Researcher: The target is ribonuclease P protein component 4 from a Candidatus Helarchaeota archaeon: MANRIIKRKKFIKKIASEQIIVLFEQAKQIFKEDPGKSQRYTDMARAISKKCKARIPGQYKIQICRHCKSYLMPGKNCRIRIRSNKKRHMTITCFNCKKSTRYYY

The starting design is an 82-residue minibinder: QQEQIEQIKEQIEQIMDIFSELIDSFHDYDDDDDEYKDYIFAQALKIMGSFLQQMNKQLQQLKQQQKKKKKKKKKKKKKKQQ

Where does it sit?

Modeller: Every structure and outcome here is computed, not measured. Two binder helices and their connecting loop lie against a helical target surface. The first helix meets the target's basic Lys37 and Arg40 and nonpolar Met44, Ala47 and Ile48. The second runs from target Arg8, past Phe11 and Ile15, to Glu33.

Researcher: Imagine editing the binder's glutamate 35 to proline and aspartate 38 to asparagine. How would affinity compare?

Modeller: Predicted affinity is roughly unchanged, so the start remains the incumbent, our best so far. Both residues largely let go of target Arg8, and the salt bridge from 38 disappears. New packing, binder Tyr29 on target Cys52 and binder Ala42 on target Ile12, may compensate.

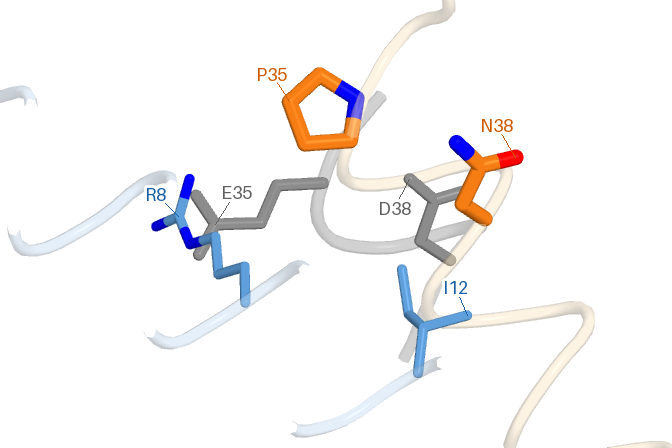
Aspartate 38 to asparagine and glutamate 35 to proline near target Arg8 and Ile12, with old side chains gray, new ones orange and target residues blue. In every panel, a dashed line is a polar contact in that particular model; the text goes by what most predictions agree on, which may be fewer bonds.

Researcher: Is a design with tyrosine 39 to glycine and lysine 46 to asparagine the better binder?

Modeller: No, it is predicted worse, with no reliable pose. These second-helix residues covered target Phe11 and Ile15. Shorter replacements probably expose that greasy patch, and glycine can loosen a helix.

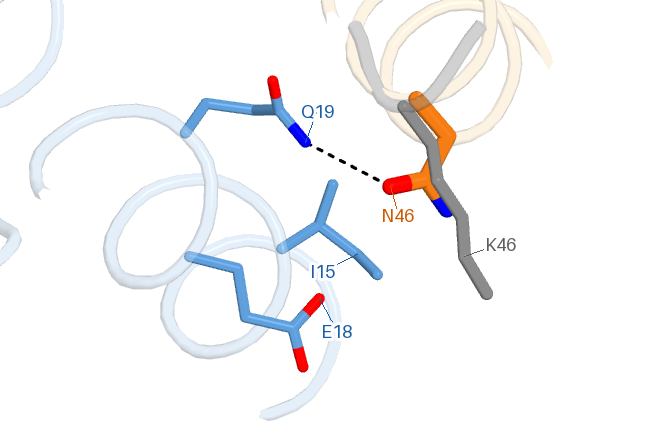
Lysine 46 to asparagine near target Ile15, Glu18 and Gln19.

Researcher: Which way do leucine 45 to valine and glutamine 53 to glutamate push binding?

Modeller: Downward, in the prediction. Leu45 grazed several target residues, including Ile15 and Ile48, whereas valine rests on Gln19. Position 53 keeps target Val22, but binder Phe19 loses target Leu23. Poorer nonpolar packing may outweigh the contacts gained elsewhere.

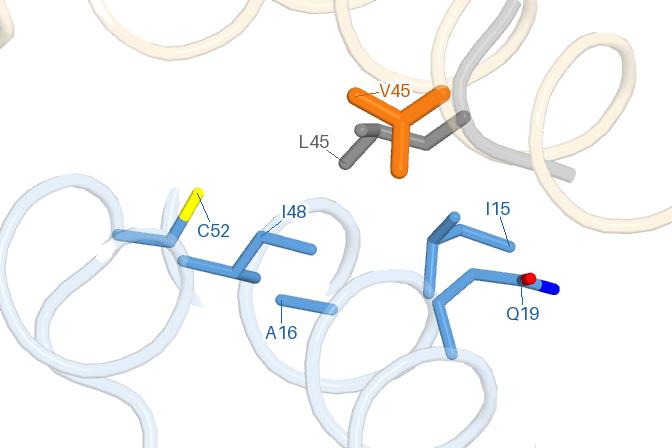
Leucine 45 to valine among target Ile15, Ala16, Gln19, Ile48 and Cys52.

Researcher: How does a design with methionine 16 to tyrosine, aspartate 38 to tryptophan and glycine 49 to tryptophan compare?

Modeller: It falls far short in the prediction and finds no convincing placement. Met16 lay against target Lys37, Arg40 and Tyr41, Asp38 paired with target Arg8, and Gly49 faced target Gln19 and Val22. Three bulky rings plausibly crowd the interface.

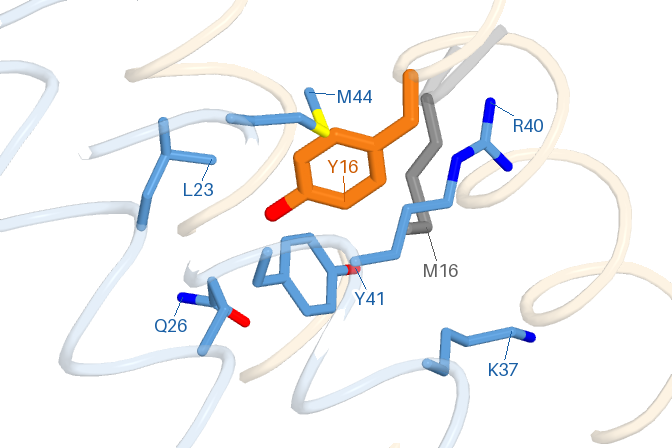
Methionine 16 to tyrosine, laid onto the earlier pose, near target Lys37, Arg40, Tyr41 and Met44.

Researcher: Does binding improve with aspartate 17 to glutamate and alanine 42 to leucine?

Modeller: No, predicted binding declines sharply, and the pose is uncertain. Asp17 bridged to target Arg40, and Ala42 nestled against target Phe11 and Ile15. Both edits keep the chemistry but add length, so fit may be the problem.

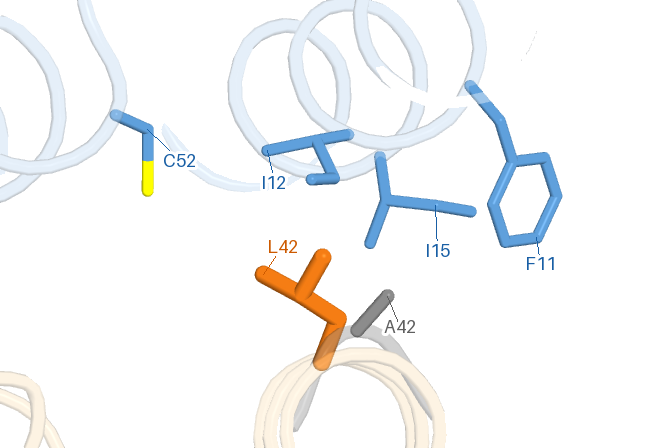
Alanine 42 to leucine beside target Phe11, Ile12 and Ile15.

Researcher: Suppose we change glycine 49 to serine and serine 50 to proline?

Modeller: Expect lower affinity, with no dependable pose. Both originals only brushed the target around Gln19, so lost contacts explain little. A mid-helix proline may disrupt the backbone.

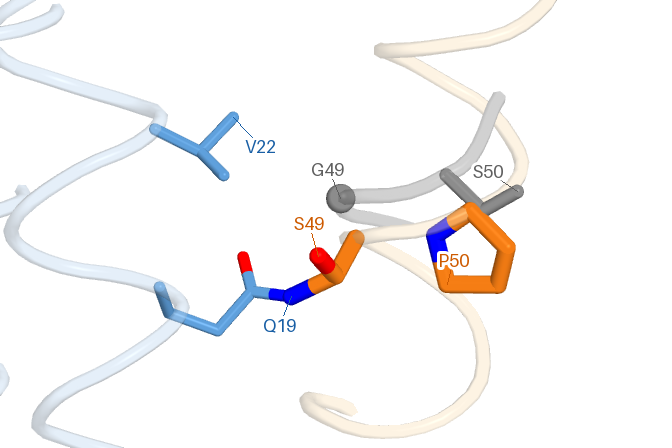
Glycine 49 to serine and serine 50 to proline near target Gln19 and Val22.

Researcher: Do phenylalanine 41 to tyrosine, alanine 42 to lysine and glycine 49 to valine make a better binder?

Modeller: No, it is predicted far worse and cannot be placed with confidence. Phe41 touched target Cys52. Lysine brings a charge to the target's nonpolar Phe11 and Ile15, and valine adds bulk at 49. Any of the three could be responsible.

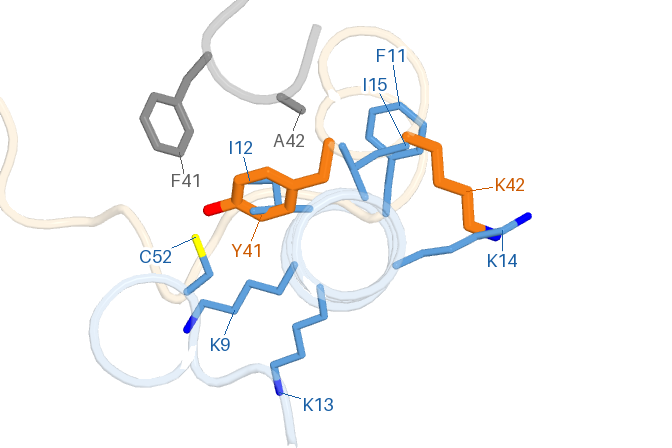
Alanine 42 to lysine and phenylalanine 41 to tyrosine, laid onto the earlier pose, near target Phe11, Ile15 and Cys52.

Researcher: Where do glutamate 13 to tyrosine and phenylalanine 26 to valine take binding?

Modeller: Downward in the model, without a trustworthy pose. Tyrosine cannot replace Glu13's salt bridge to target Lys37, and valine offers less surface than the loop's Phe26 laid against target Lys51.

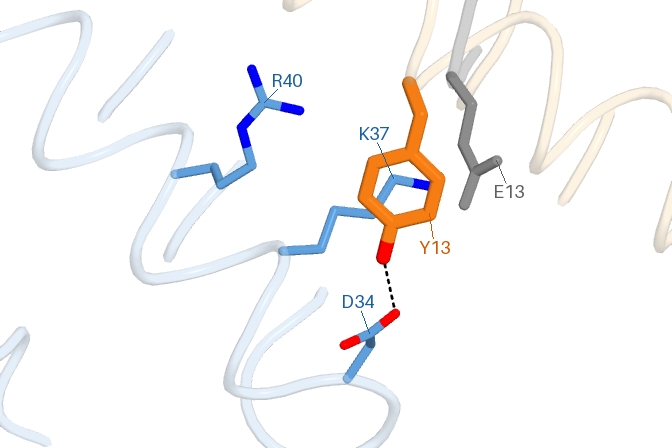
Glutamate 13 to tyrosine near target Asp34, Lys37 and Arg40.

Researcher: How do aspartate 17 to glutamate and isoleucine 23 to histidine fare?

Modeller: Predicted affinity falls far below the incumbent's, and no pose is secure. Ile23 sat on target Met44, Ala47 and Ile48, a patch that should suit a polar ring poorly. However, both designs with Glu17 drop steeply, so it may contribute.

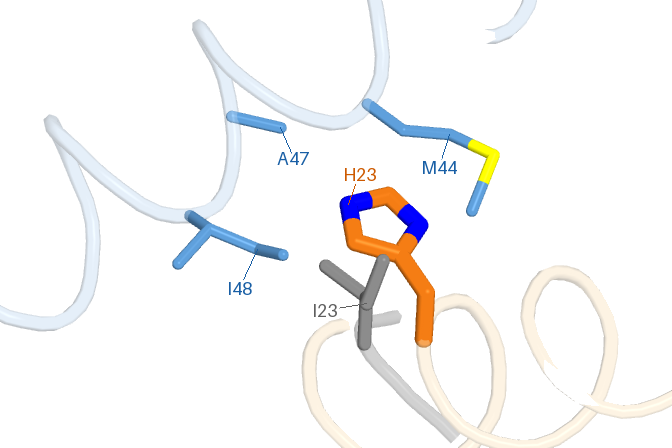
Isoleucine 23 to histidine against target Met44, Ala47 and Ile48.

Researcher: Is binding improved by aspartate 17 to serine and aspartate 24 to glutamate?

Modeller: No, it is predicted on a par, and the incumbent stays. Position 17 loses its bridge to target Arg40, and 24 its backbone hydrogen bond with target Lys51. Binder Glu13 now reaches Arg40, perhaps covering the loss.

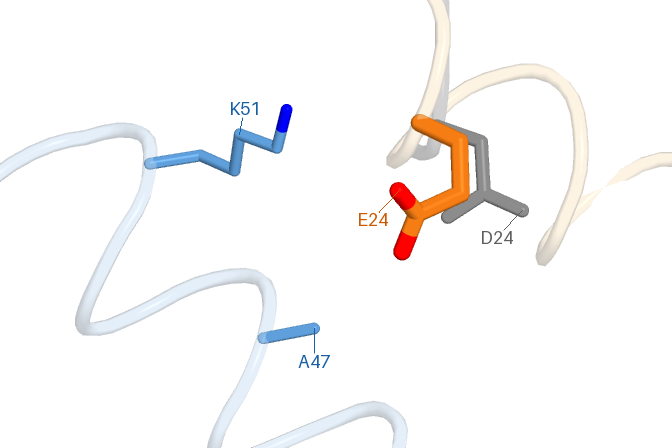
Aspartate 24 to glutamate near target Ala47 and Lys51.

Researcher: Imagine methionine 16 to valine with lysine 46 to arginine. What happens to affinity?

Modeller: It is predicted higher, and this becomes the incumbent. Val16 keeps target Arg40 and Tyr41 and trades Lys37 for Met44. Arg46 still lies on target Ile15, and binder Leu52 gains target Gln26. A snugger fit is plausible, but neither edit earns the credit alone.

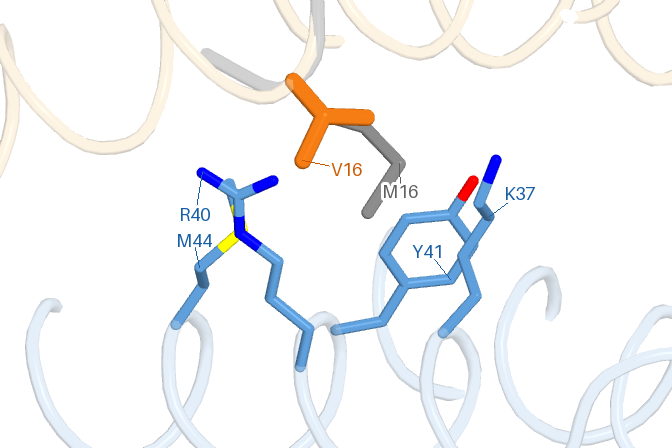
Methionine 16 to valine among target Lys37, Arg40, Tyr41 and Met44.

Researcher: Is a design adding aspartate 30 to glutamate and lysine 63 to isoleucine the better binder?

Modeller: Yes, it is predicted better, and both edits carry forward. Glu30, in the loop, just reaches target Lys53. Ile63 keeps the packing on target Glu33, while binder Lys67 takes over the salt bridge. The site may thus gain nonpolar cover without losing its charge partner.

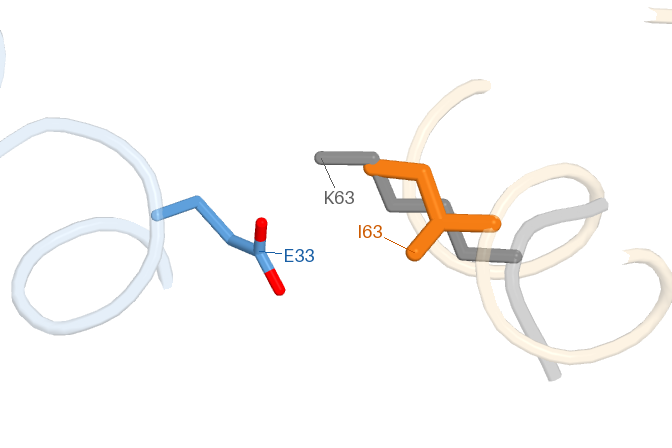
Lysine 63 to isoleucine beside target Glu33.

Researcher: Which way do isoleucine 23 to glutamate, aspartate 38 to asparagine and leucine 52 to phenylalanine move binding?

Modeller: Steeply downward in the prediction, leaving the pose unresolved. Burying a charge against target Met44 and Ile48 is probably costly. Asn38 also gives up the charge facing target Arg8, and Phe52 may crowd target Gln26 and Tyr41.

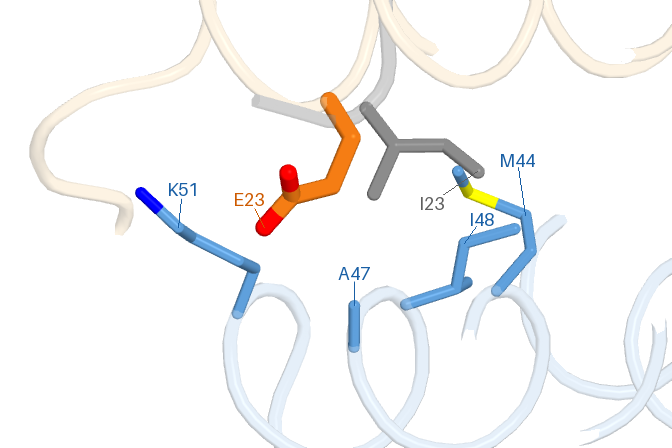
Isoleucine 23 to glutamate near target Met44, Ala47, Ile48 and Lys51.

Researcher: How do isoleucine 23 to valine, glutamate 30 to arginine and aspartate 38 to asparagine compare?

Modeller: They fall far short in predicted affinity, despite some new loop contacts. Val23 holds target Ala47 and Ile48, but both it and binder Val16 lose target Met44. Asn38 drops target Arg8, and Arg30 finds no steady partner, perhaps repelled by this basic surface.

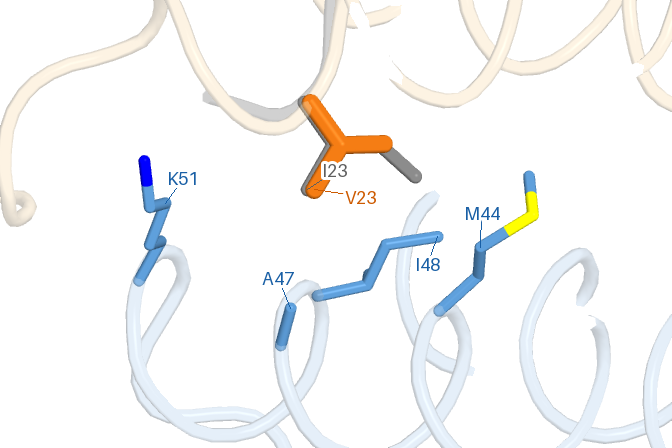
Isoleucine 23 to valine near target Met44, Ala47, Ile48 and Lys51.

Researcher: Does binding improve with aspartate 33 to glutamate and alanine 42 to leucine?

Modeller: No, predicted binding declines. Leu42 adds target Ile12 to Phe11 and Ile15, but the loop's residue 33 loses its bridge to target Arg8, and binder Asp38 stops packing there. The extra bulk may displace its neighbours.

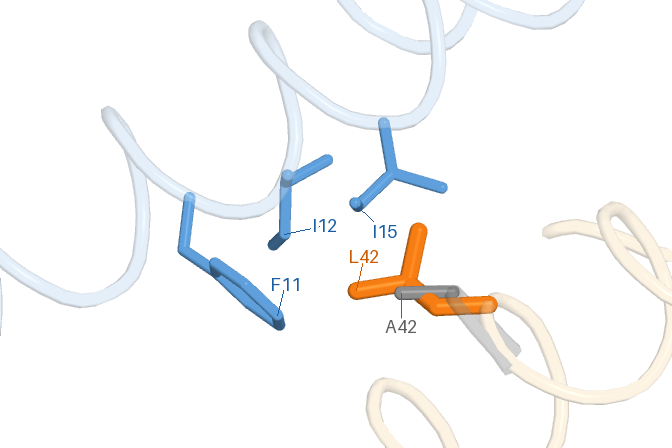
Alanine 42 to leucine against target Phe11, Ile12 and Ile15.

Researcher: Suppose we change phenylalanine 26 to leucine and glutamine 81 to histidine?

Modeller: Expect lower affinity. Leu26 keeps target Lys51 but loses Cys52. Position 81 has no lasting contact either way, so the missing ring at 26 is the likelier cause.

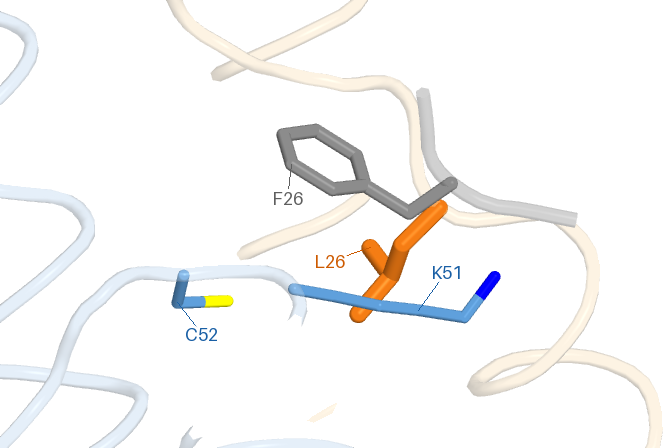
Phenylalanine 26 to leucine beside target Lys51 and Cys52.

Researcher: Do serine 20 to glutamate, glutamate 30 back to aspartate and glutamine 60 to leucine make a better binder?

Modeller: Yes, it is predicted better and becomes the incumbent. Light touches turn into firm contacts: Glu20 bridges to target Arg40 and packs on Met44, Asp30 bridges to target Lys53, and Leu60 lies on target Gln29 and Ile30. Together these seem to outweigh some packing lost at target Gln26 and by binder Val16.

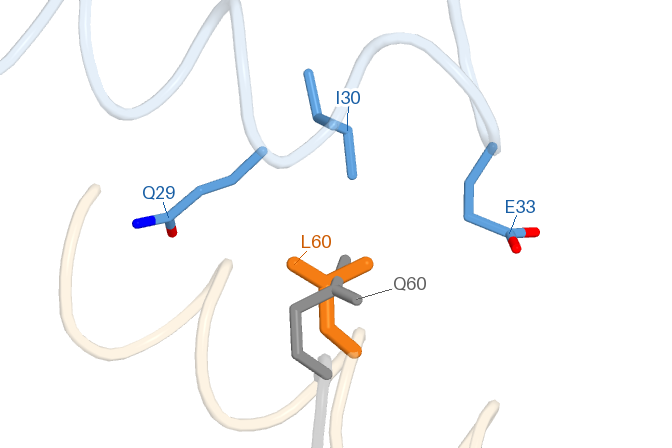
Glutamine 60 to leucine near target Gln29, Ile30 and Glu33.

Researcher: Where do tyrosine 29 to valine, tyrosine 36 to aspartate and lysine 67 to arginine push binding?

Modeller: Nowhere in the prediction, so the incumbent stays. Tyr29 skimmed target Lys9, whereas valine tucks against target Ile12, Cys52 and Lys53 and forms a backbone hydrogen bond with Lys51. Binder Phe26 loses Cys52, however, suggesting an exchange. Position 36 stays off the target, and Arg67 keeps target Glu33 but nears the like-charged Lys32.

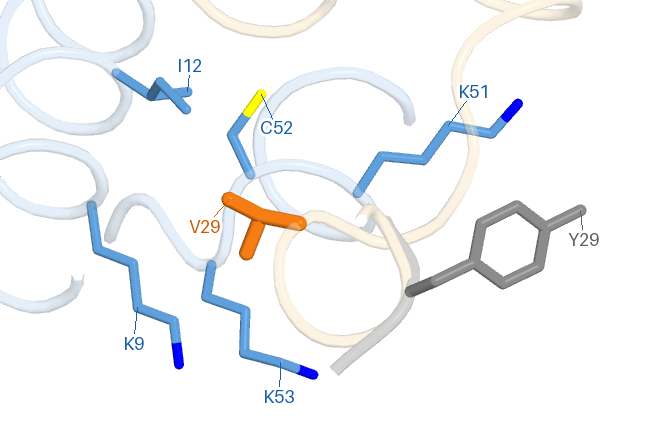
Tyrosine 29 to valine near target Ile12, Lys51, Cys52 and Lys53, with the old binder laid onto the new pose.

Researcher: How does tyrosine 29 to valine with aspartate 38 to asparagine compare?

Modeller: It closely matches the incumbent's predicted affinity and is not kept. Val29 makes the same exchange. Asn38 retains target Ile12, but it and binder Asp32 lose target Arg8, suggesting those contacts are dispensable here.

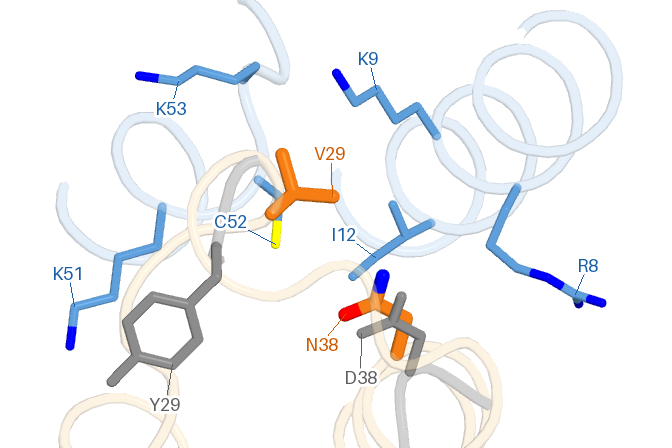
Tyrosine 29 to valine and aspartate 38 to asparagine near target Arg8, Ile12 and Cys52, with the old binder laid onto the new pose.

Researcher: Which design is best overall?

Modeller: The one carrying Val16, Glu20, Arg46, Leu60 and Ile63, with Asp30 restored. It is predicted to bind far better than the start, with a confidently modelled interface: QQEQIEQIKEQIEQIVDIFEELIDSFHDYDDDDDEYKDYIFAQALRIMGSFLQQMNKQLLQLIQQQKKKKKKKKKKKKKKQQ

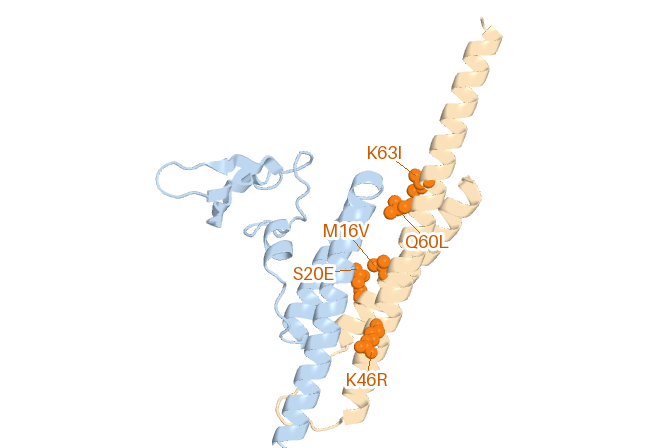
The final complex, with the target pale blue, the binder pale orange and side chains that differ from the start as orange spheres.

Researcher: What does this target want from a binder?

Modeller: Edits came in groups, so single-position preferences are inferences. The predictions favor closely fitted nonpolar side chains: binder Ile23 on target Met44, Ala47 and Ile48, Phe26 on target Lys51 and Cys52, Val16 on target Tyr41, and Leu45 on target Ile48. Binder Leu60 and Ile63 extend the packing to target Ile30 and Glu33.

Around these they favor complementary charges: binder Glu13 and Glu20 facing target Arg40, an acidic loop facing target Lys9 and Lys53, and binder Arg46 and Lys67 facing target Glu18 and Glu33. Individual bridges from binder 17 and 38 appear expendable.

They favor keeping binder Ala42 and Gly49 small, and avoiding polar or shorter residues at 23, a smaller side chain at 26, a positive charge at 30 and proline in the middle of the second helix.